The site on the molybdopterin synthase sulfur carrier subunit from a Verrucomicrobiales bacterium posed a problem of mixed chemistry. Hydrophobic side chains on its strands lay among charged residues and polar loops, so a binder had to cover a greasy surface while finding partners for the polar groups it buried.

Target sequence: MNNIIKQRKRKFPSVNIKIYYRGQLADLINSTTEEITIDSPISLIDLLNNLAKKKDATVNDFIFDENNNLRKSLLIAVDNNQVIDLSAMTIDRDCEITLFPPIAGG

Starting binder, a nanobody (VHH) of 118 residues: QVQLQESGGGLVQPGGSLRLSCAASGSTFGIYAMGWYRQVPGKERELVATIFSDGMTIFADSARGRFTISRGNAKNTVYLQMNNLKPEDTAVYYCWSESRRRPDDYTWGQGTQVTVSS

Backbone model:
Amino acid sequence: MNNIIKQRKRKFPSVNIKIYYRGQLADLINSTTEEITIDSPISLIDLLNNLAKKKDATVNDFIFDENNNLRKSLLIAVDNNQVIDLSAMTIDRDCEITLFPPIAGG
Amino acid sequence: QVQLQESGGGLVQPGGSLRLSCAASGSTFGIYAMGWYRQVPGKERELVATIFSDGMTIFADSARGRFTISRGNAKNTVYLQMNNLKPEDTAVYYCWSESRRRPDDYTWGQGTQVTVSS
């Protein structure tokens, strides 16, 4: 029966995302890049939550503050353009994401 | 320690261009990123552009398509080419750098004024 196979192949096509970790984040993760695959559209904020769950607490602290809000100091870019409103950004196609936590002050 | 020296600011008419330069000196070994932030009085500093040691760049939305950032051959100088300038671009522009020698190892320049006015 071909119907079951056809239904499975109608899923959202896989999307490949390349993550660039910059600055201190690269050191904490011990990598400068990571490639991930998603099987359904995801908001950028949810993607970051999922990414942080796979890392230890020190990585999560560079992404979220103590109140579980995104750190204002974290520079986040999609395809080399800074994104300010992460909840309004949906990832549904291949892209590159950069995470860079520059810290202001001396 | 790293010291940053900005130059190239000034007064320009709308639609004009300026090229900012930032020269790093001192303990420049291991500089990982350099770039530009800007500040309008009464507001927080905001990103303009960053260039990493591998040549990757990031731009704020306000700069996209109008500004370019590049690095000199010696890697210790960064340039911001600003084209089609608008009154909204009026600000103090700060060079900054980050090194991977220690956590929080970064430096700000003293800033250079850019004024876009007819």

All structures and binding outcomes described here came from computation, and none was measured. Residues are numbered sequentially along each chain, without an antibody numbering scheme.

In the starting model, the nanobody's CDR2 loop lay across the target's strand residues Arg22, Leu75, Ala77, Thr98 and Phe100, and reached the loop from Asn80 to Gln82. CDR1 touched the target's Arg22 and Gly23, while CDR3 met its Gln24, Asp27, Phe100, Ile103 and Ala104. Two binder framework residues also took part, Leu47 against Leu75 and Gln82, and Arg64 against Asn81.

A script chose the replacements, all in the binder. Each trial was built on, and compared with, the best design so far, called the incumbent.

## Trial 1: position 98

The CDR3 replacement p.Glu98Lys came out far behind in the prediction. The binder's Glu98 had rested against the target's Phe100, but with lysine no reliable complex emerged. A positive charge may have been unwelcome beside this hydrophobic patch, on a face that already carried the target's Arg22. The starting design remained the incumbent.

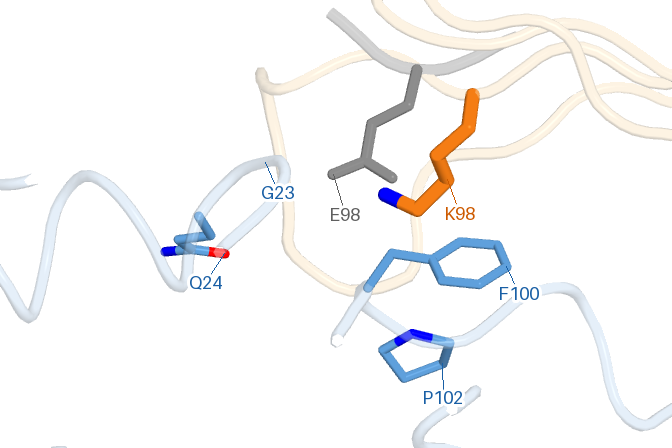
The p.Glu98Lys replacement near target Gly23, Gln24, Phe100 and Pro102, with the old side chain gray, the new one orange and target residues blue, as in all close-ups. Dashes in these pictures mark polar contacts in a single prediction; the description keeps to bonds found in a majority of the models.

## Trial 2: position 59

With p.Phe59Leu in CDR2, the prediction was essentially level, and the incumbent stayed. Both residues made backbone-to-backbone hydrogen bonds with the target's Asn80 and Gln82. Such bonds use main-chain atoms, which probably explains why an aliphatic side chain could stand in for the ring.

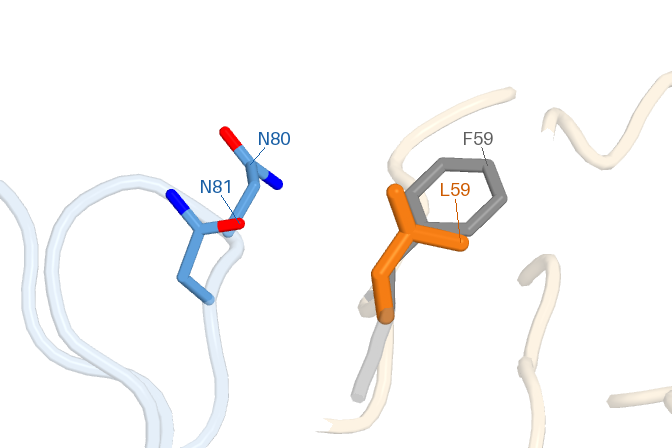
The p.Phe59Leu replacement beside target Asn80 and Asn81.

## Trial 3: position 58

The calculation strongly disfavored p.Ile58Ala in CDR2. The binder's Ile58 had packed against the target's Leu75, Ala77 and Thr98, and the alanine variant could not be placed with confidence. A lone methyl group presumably left too much of this strand surface uncovered, so isoleucine was kept.

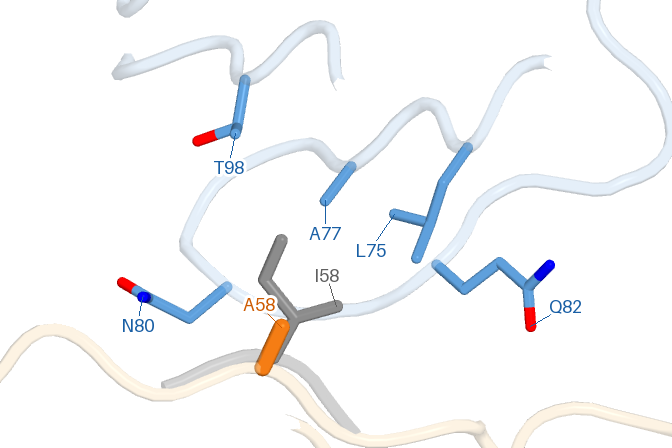
The p.Ile58Ala variant laid onto the earlier design's pose, with target Leu75, Ala77, Asn80, Gln82 and Thr98.

## Trial 4: position 58

Next came p.Ile58Leu, which finished far behind in the prediction and was dropped. No dependable pose replaced the isoleucine's fit on the target's Leu75, Ala77 and Thr98. Leucine has about the same volume and hydrophobicity, but branches one carbon farther from the backbone. This suggested that shape mattered here, perhaps along with isoleucine's preference for an extended backbone.

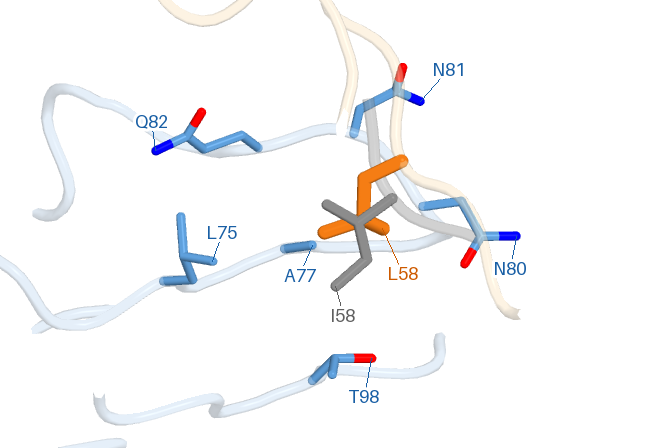
The p.Ile58Leu replacement among target Leu75, Ala77, Asn80, Gln82 and Thr98.

## Trial 5: positions 50, 54, 57 and 59

Together, p.Thr50Ile, p.Asp54Phe, p.Thr57Gly and p.Phe59Ala were heavily disfavored by the calculation. In the incumbent's CDR2, Thr50 grazed the target's Leu75 and Phe100, Asp54 formed a salt bridge with its Arg22, and the backbones of Thr57 and Phe59 bonded to its Asn80 loop. The variant's binding mode was unresolved. Losing the charge pair or loosening the loop with glycine could have contributed, but the effects could not be separated. None was kept.

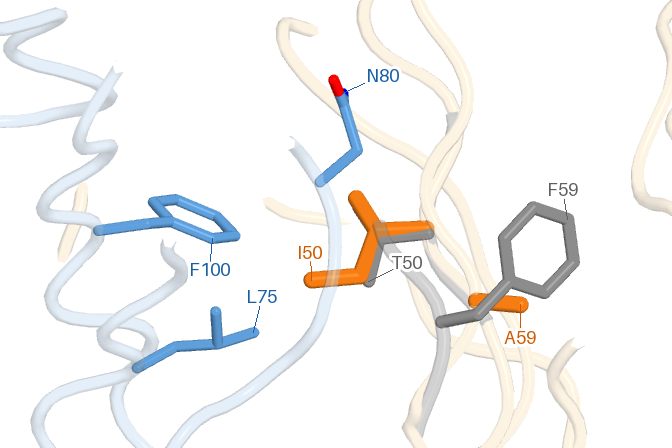
The p.Phe59Ala and p.Thr50Ile replacements, with the variant laid onto the earlier design's pose near target Leu75, Asn80 and Phe100.

## Trial 6: position 50

The CDR2 replacement p.Thr50Ser fell far behind in the prediction and was discarded. Threonine had only brushed the target's Leu75 and Phe100, and serine made no consistent contact. Elsewhere, the binder's Tyr32 lost its packing on Gly23 and Met56 its packing on Arg22. Threonine's methyl group may therefore have helped position neighboring binder residues, a role that its slight contact with the target would not reveal.

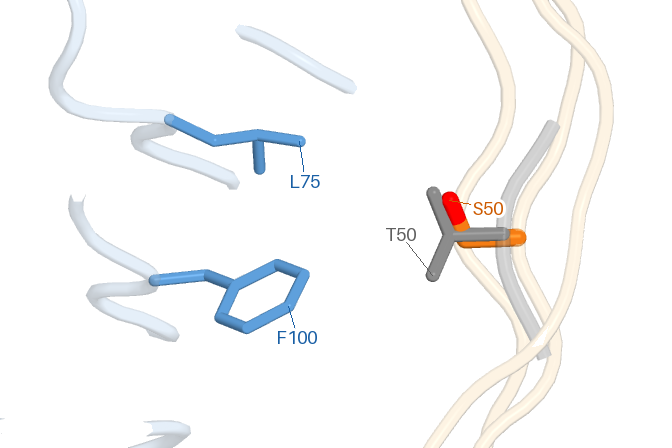
The p.Thr50Ser replacement near target Leu75 and Phe100.

## Trial 7: positions 32, 58, 59 and 96

A variant combining p.Tyr32Trp, p.Ile58Leu, p.Phe59Thr and p.Trp96Val came out far behind in the prediction and was set aside. The binder's Tyr32 in CDR1 had hydrogen-bonded to the target's Arg22 and packed on Arg22 and Gly23, while Trp96 in CDR3 had covered Phe100. The new complex was too uncertain to interpret. Because Leu58 had been strongly disfavored alone, the result said little about its companions.

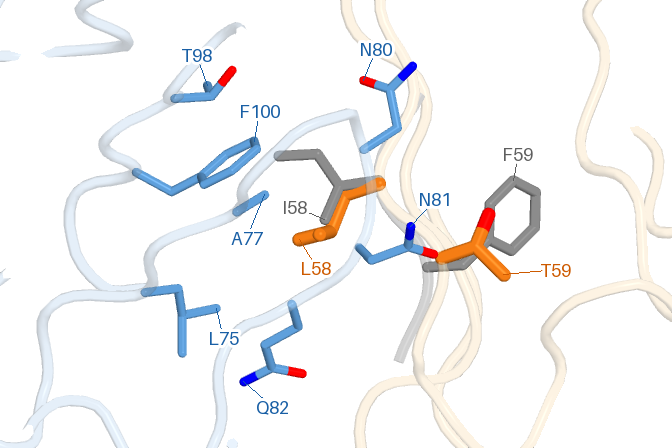
The p.Ile58Leu and p.Phe59Thr replacements with target Leu75, Ala77, Asn80, Gln82, Thr98 and Phe100.

## Trial 8: position 58

For p.Ile58Tyr, the calculation was strongly unfavorable, and the incumbent stood. The model found no convincing arrangement, possibly because a phenol ring was too bulky for the space by the target's Leu75 and Ala77. Smaller, isomeric and larger side chains had now all fared poorly, pointing to a close fit for isoleucine.

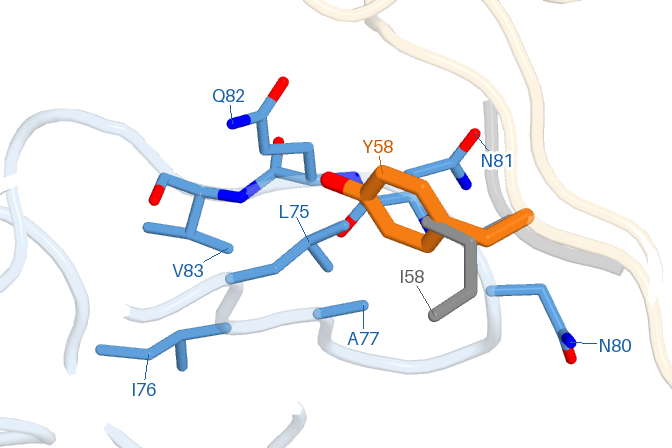
The p.Ile58Tyr variant laid onto the earlier design's pose, with target Leu75, Ile76, Ala77 and Asn80 to Val83.

## Trial 9: position 98

The replacement p.Glu98Tyr came out ahead in the prediction and became part of a new incumbent. Like glutamate, tyrosine packed on the target's Phe100, so the partner was unchanged but the chemistry differed. A neutral ring plausibly offered more hydrophobic surface and avoided the cost of stripping water from a charge. That reading also fitted the poor showing of lysine.

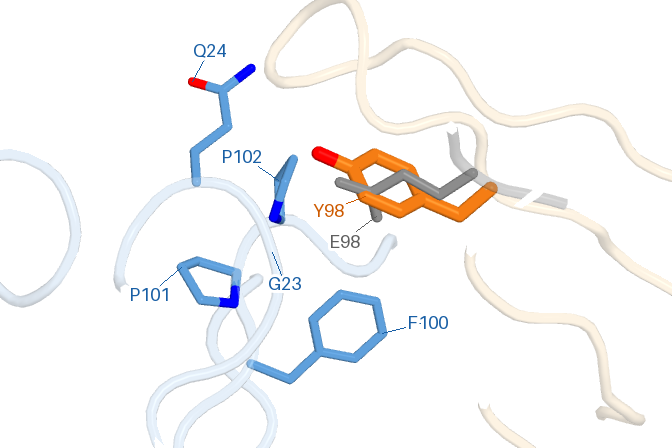
The p.Glu98Tyr replacement near target Gly23, Gln24, Phe100, Pro101 and Pro102.

## Trial 10: positions 32, 52, 59 and 106

The set p.Tyr32His, p.Phe52Tyr, p.Phe59Leu and p.Tyr106Met was disfavored by a wide margin in the calculation. In the incumbent, Tyr32 packed on the target's Arg22, Gly23 and Phe100 and bonded to the Gly23 backbone. Phe52 in CDR2 lay on Arg22 and Phe100, and Tyr106 in CDR3 on Ala104. The variant had no trustworthy pose and was dropped. Leu59 had been neutral earlier, which cast suspicion on the other replacements without singling one out.

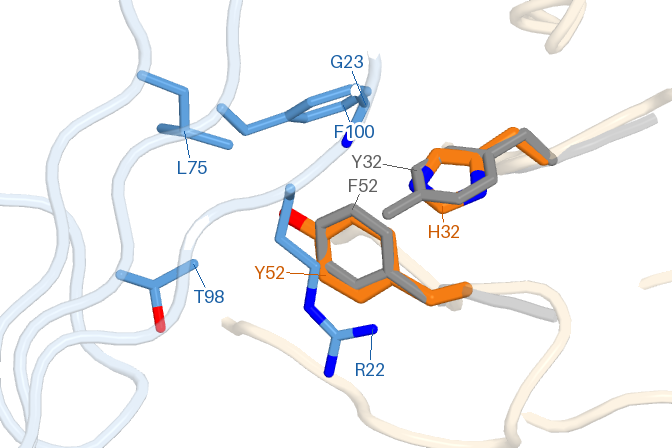
The p.Tyr32His and p.Phe52Tyr replacements, with the variant laid onto the earlier design's pose near target Arg22, Gly23, Leu75, Thr98 and Phe100.

## Trial 11: position 52

On its own, p.Phe52Met landed far behind in the prediction, so phenylalanine stayed. Its ring had packed against the target's Arg22 and Phe100, whereas methionine left the docking uncertain. A flat, rigid ring can lie against both a guanidinium group and another aromatic, and a flexible thioether chain was probably a poor substitute.

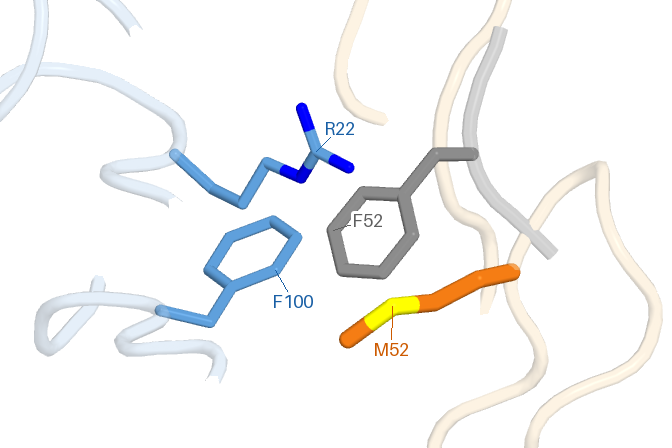
The p.Phe52Met replacement beside target Arg22 and Phe100.

## Trial 12: positions 50, 59, 100 and 103

The calculation placed p.Thr50Asp, p.Phe59Asp, p.Arg100Ile and p.Pro103His, tested together, far behind the incumbent. In the binder's CDR3, Arg100 had formed a salt bridge with the target's Asp27, and Pro103 had packed on Gln24. No credible complex was obtained, and nothing was carried forward. A carboxylate at position 50, near the target's Leu75, was one plausible liability among several.

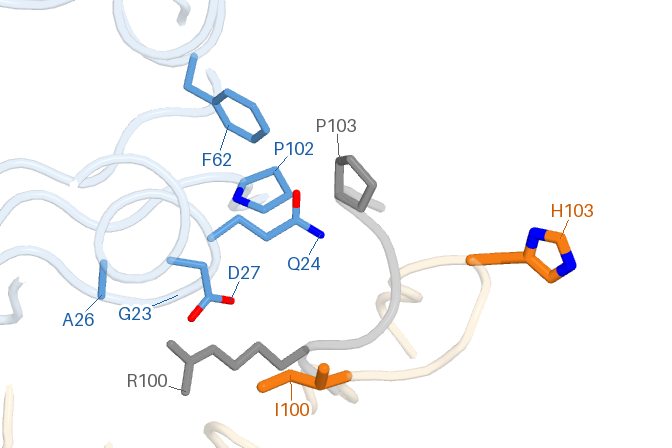
The p.Arg100Ile and p.Pro103His replacements, with the variant laid onto the earlier design's pose near target Gly23, Gln24, Asp27 and Pro102.

## Trial 13: position 100

The single replacement p.Arg100Met came out about even in the prediction, leaving the incumbent in place. Methionine gave up the salt bridge to the target's Asp27 and packed on Gly23 instead, while the binder's Pro103 lost contact with Gln24. Either the new packing offset these losses or the charge pair contributed little, as is common when water can reach it.

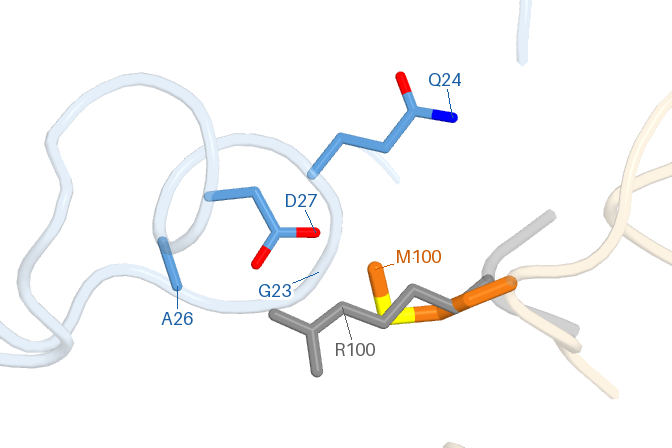
The p.Arg100Met replacement near target Gly23, Gln24, Ala26 and Asp27.

## Trial 14: position 57

In CDR2, p.Thr57Pro was favored by the calculation and joined Tyr98 in the incumbent. The backbone hydrogen bond to the target's Asn80 survived, presumably through the carbonyl, since proline has no amide hydrogen. The binder's Phe52 also gained packing on the target's Thr98. Proline restricts backbone rotation and may have held the loop in a shape suited to the site.

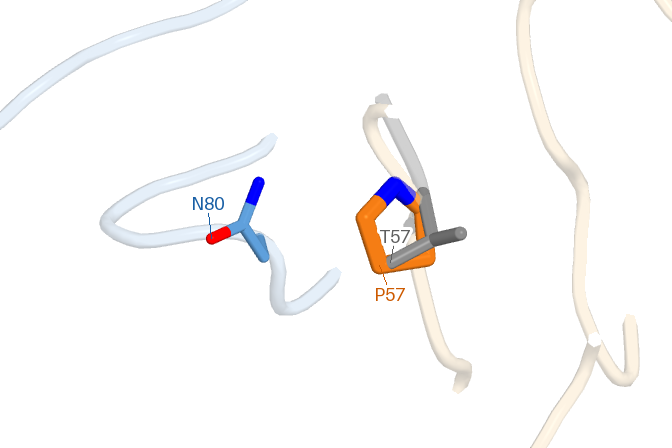
The p.Thr57Pro replacement beside target Asn80.

## Trial 15: positions 32, 59, 98 and 104

Combining p.Tyr32Phe, p.Phe59Ala, p.Tyr98Arg and p.Asp104Leu put the design far behind in the prediction, and all were discarded. The binder's Phe32 still packed on the target's Gly23 and Phe100 but lost the hydrogen bond and the Arg22 contact. Ala59 kept its backbone bonds. Arg98 packed on the target's Phe100 and Ile103 and bonded to the Pro102 backbone, and Leu104 in CDR3 reached Gln24, where aspartate had made no lasting contact.

However, the binder's Leu47 parted from Gln82, Pro57 lost its bond to Asn80, and Trp96 came off Phe100. The new contacts apparently did not compensate. Arg98 echoed the disfavored lysine, but its share was unknown.

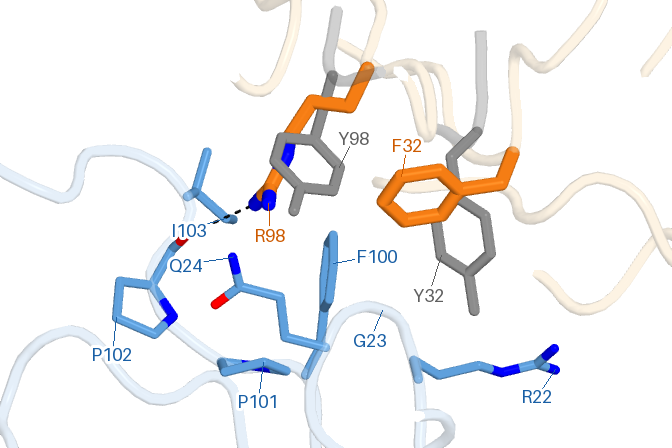
The p.Tyr98Arg and p.Tyr32Phe replacements near target Arg22, Gly23, Gln24 and Phe100 to Ile103.

## Trial 16: positions 52, 56, 57 and 58

The CDR2 replacements p.Phe52Glu, p.Met56Trp, p.Pro57Leu and p.Ile58Asn were jointly disfavored by a large margin in the calculation. The binder's Met56 had packed on the target's Tyr20 and Arg22, and Ile58 by now touched Asn80 and Gln82 as well as its strand partners. The variant yielded no reliable structure and was dropped. Polar groups at the sensitive positions 52 and 58 were likely causes, although neither was tested alone.

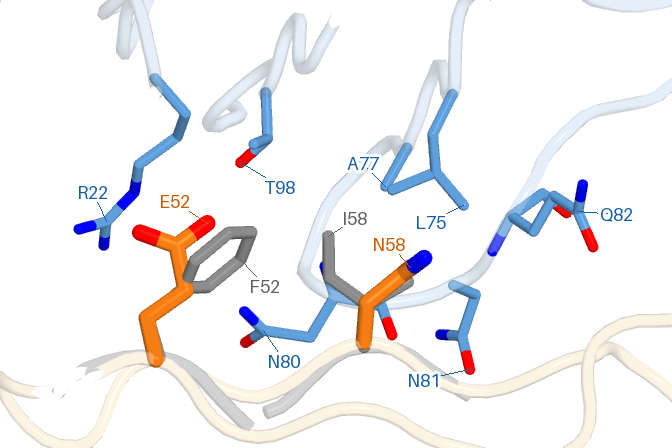
The p.Ile58Asn and p.Phe52Glu replacements, with the variant laid onto the earlier design's pose near target Arg22, Leu75, Ala77, Asn80, Gln82 and Thr98.

## Trial 17: positions 29, 32, 56 and 106

With p.Phe29Ser, p.Tyr32Asp, p.Met56Gln and p.Tyr106Pro, the design came out ahead in the prediction and became the incumbent. The binder's Gln56 traded methionine's packing for hydrogen bonds to the target's Arg22, Asn80 and Thr98, its amide able both to donate and to accept. Position 29 in CDR1 had no steady contact before or after. Asp32 and Pro106 gave up the tyrosines' contacts, including those with the target's Gly23 and Ala104. Tyr98 gained packing on Gly23, while Pro57 lost its bond to Asn80.

The glutamine's hydrogen bonds were an attractive explanation, but no variant isolated them, so the gain belonged to the whole set.

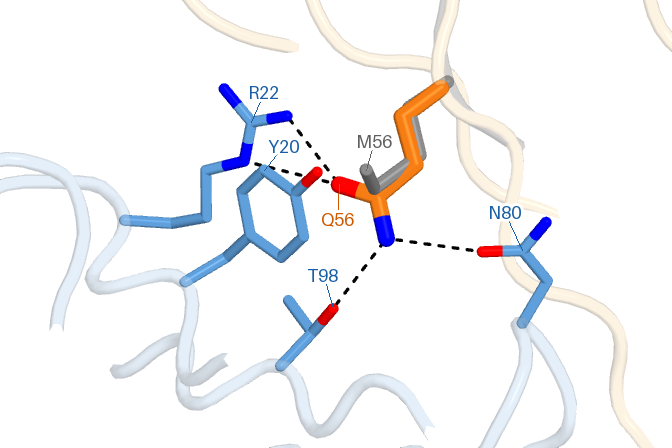
The p.Met56Gln replacement among target Tyr20, Arg22, Asn80 and Thr98.

## The resulting design

The best design overall carried p.Phe29Ser, p.Tyr32Asp, p.Met56Gln, p.Thr57Pro, p.Glu98Tyr and p.Tyr106Pro. It came out far ahead of the start in the prediction, with a confidently modelled interface.

Final sequence: QVQLQESGGGLVQPGGSLRLSCAASGSTSGIDAMGWYRQVPGKERELVATIFSDGQPIFADSARGRFTISRGNAKNTVYLQMNNLKPEDTAVYYCWSYSRRRPDDPTWGQGTQVTVSS

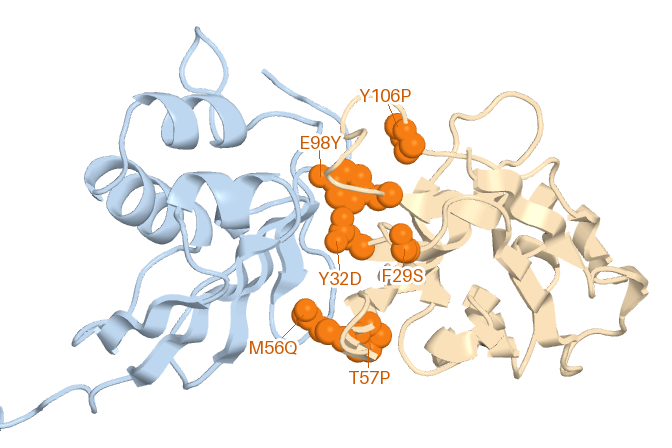
The whole final complex, with the target pale blue, the binder pale orange and side chains that differ from the start as orange spheres.

## What this target wants from a binder

The predictions favored close hydrophobic cover of the target's strands. That meant isoleucine at binder position 58, over Leu75, Ala77 and Thr98, and phenylalanine at 52, against Arg22, Thr98 and Phe100. The target's Phe100 was also covered by the binder's Ala33, Trp96 and Tyr98, with tyrosine preferred to either glutamate or lysine. Threonine was favored over serine at 50, probably as support.

Around this core, the favored design met Arg22 with the binder's Asp54 and Gln56, and paired the backbone of position 59 with Asn80 and Gln82. The calculation preferred proline to threonine at 57. It tolerated leucine at 59 and methionine at 100, and the tyrosines at 32 and 106 were dispensable in the final combination.

The predictions argued against changing the size or branching of Ile58, removing the ring at 52, trimming Thr50 or placing a positive charge at 98. Even replacements that looked conservative were strongly disfavored when they disturbed this core.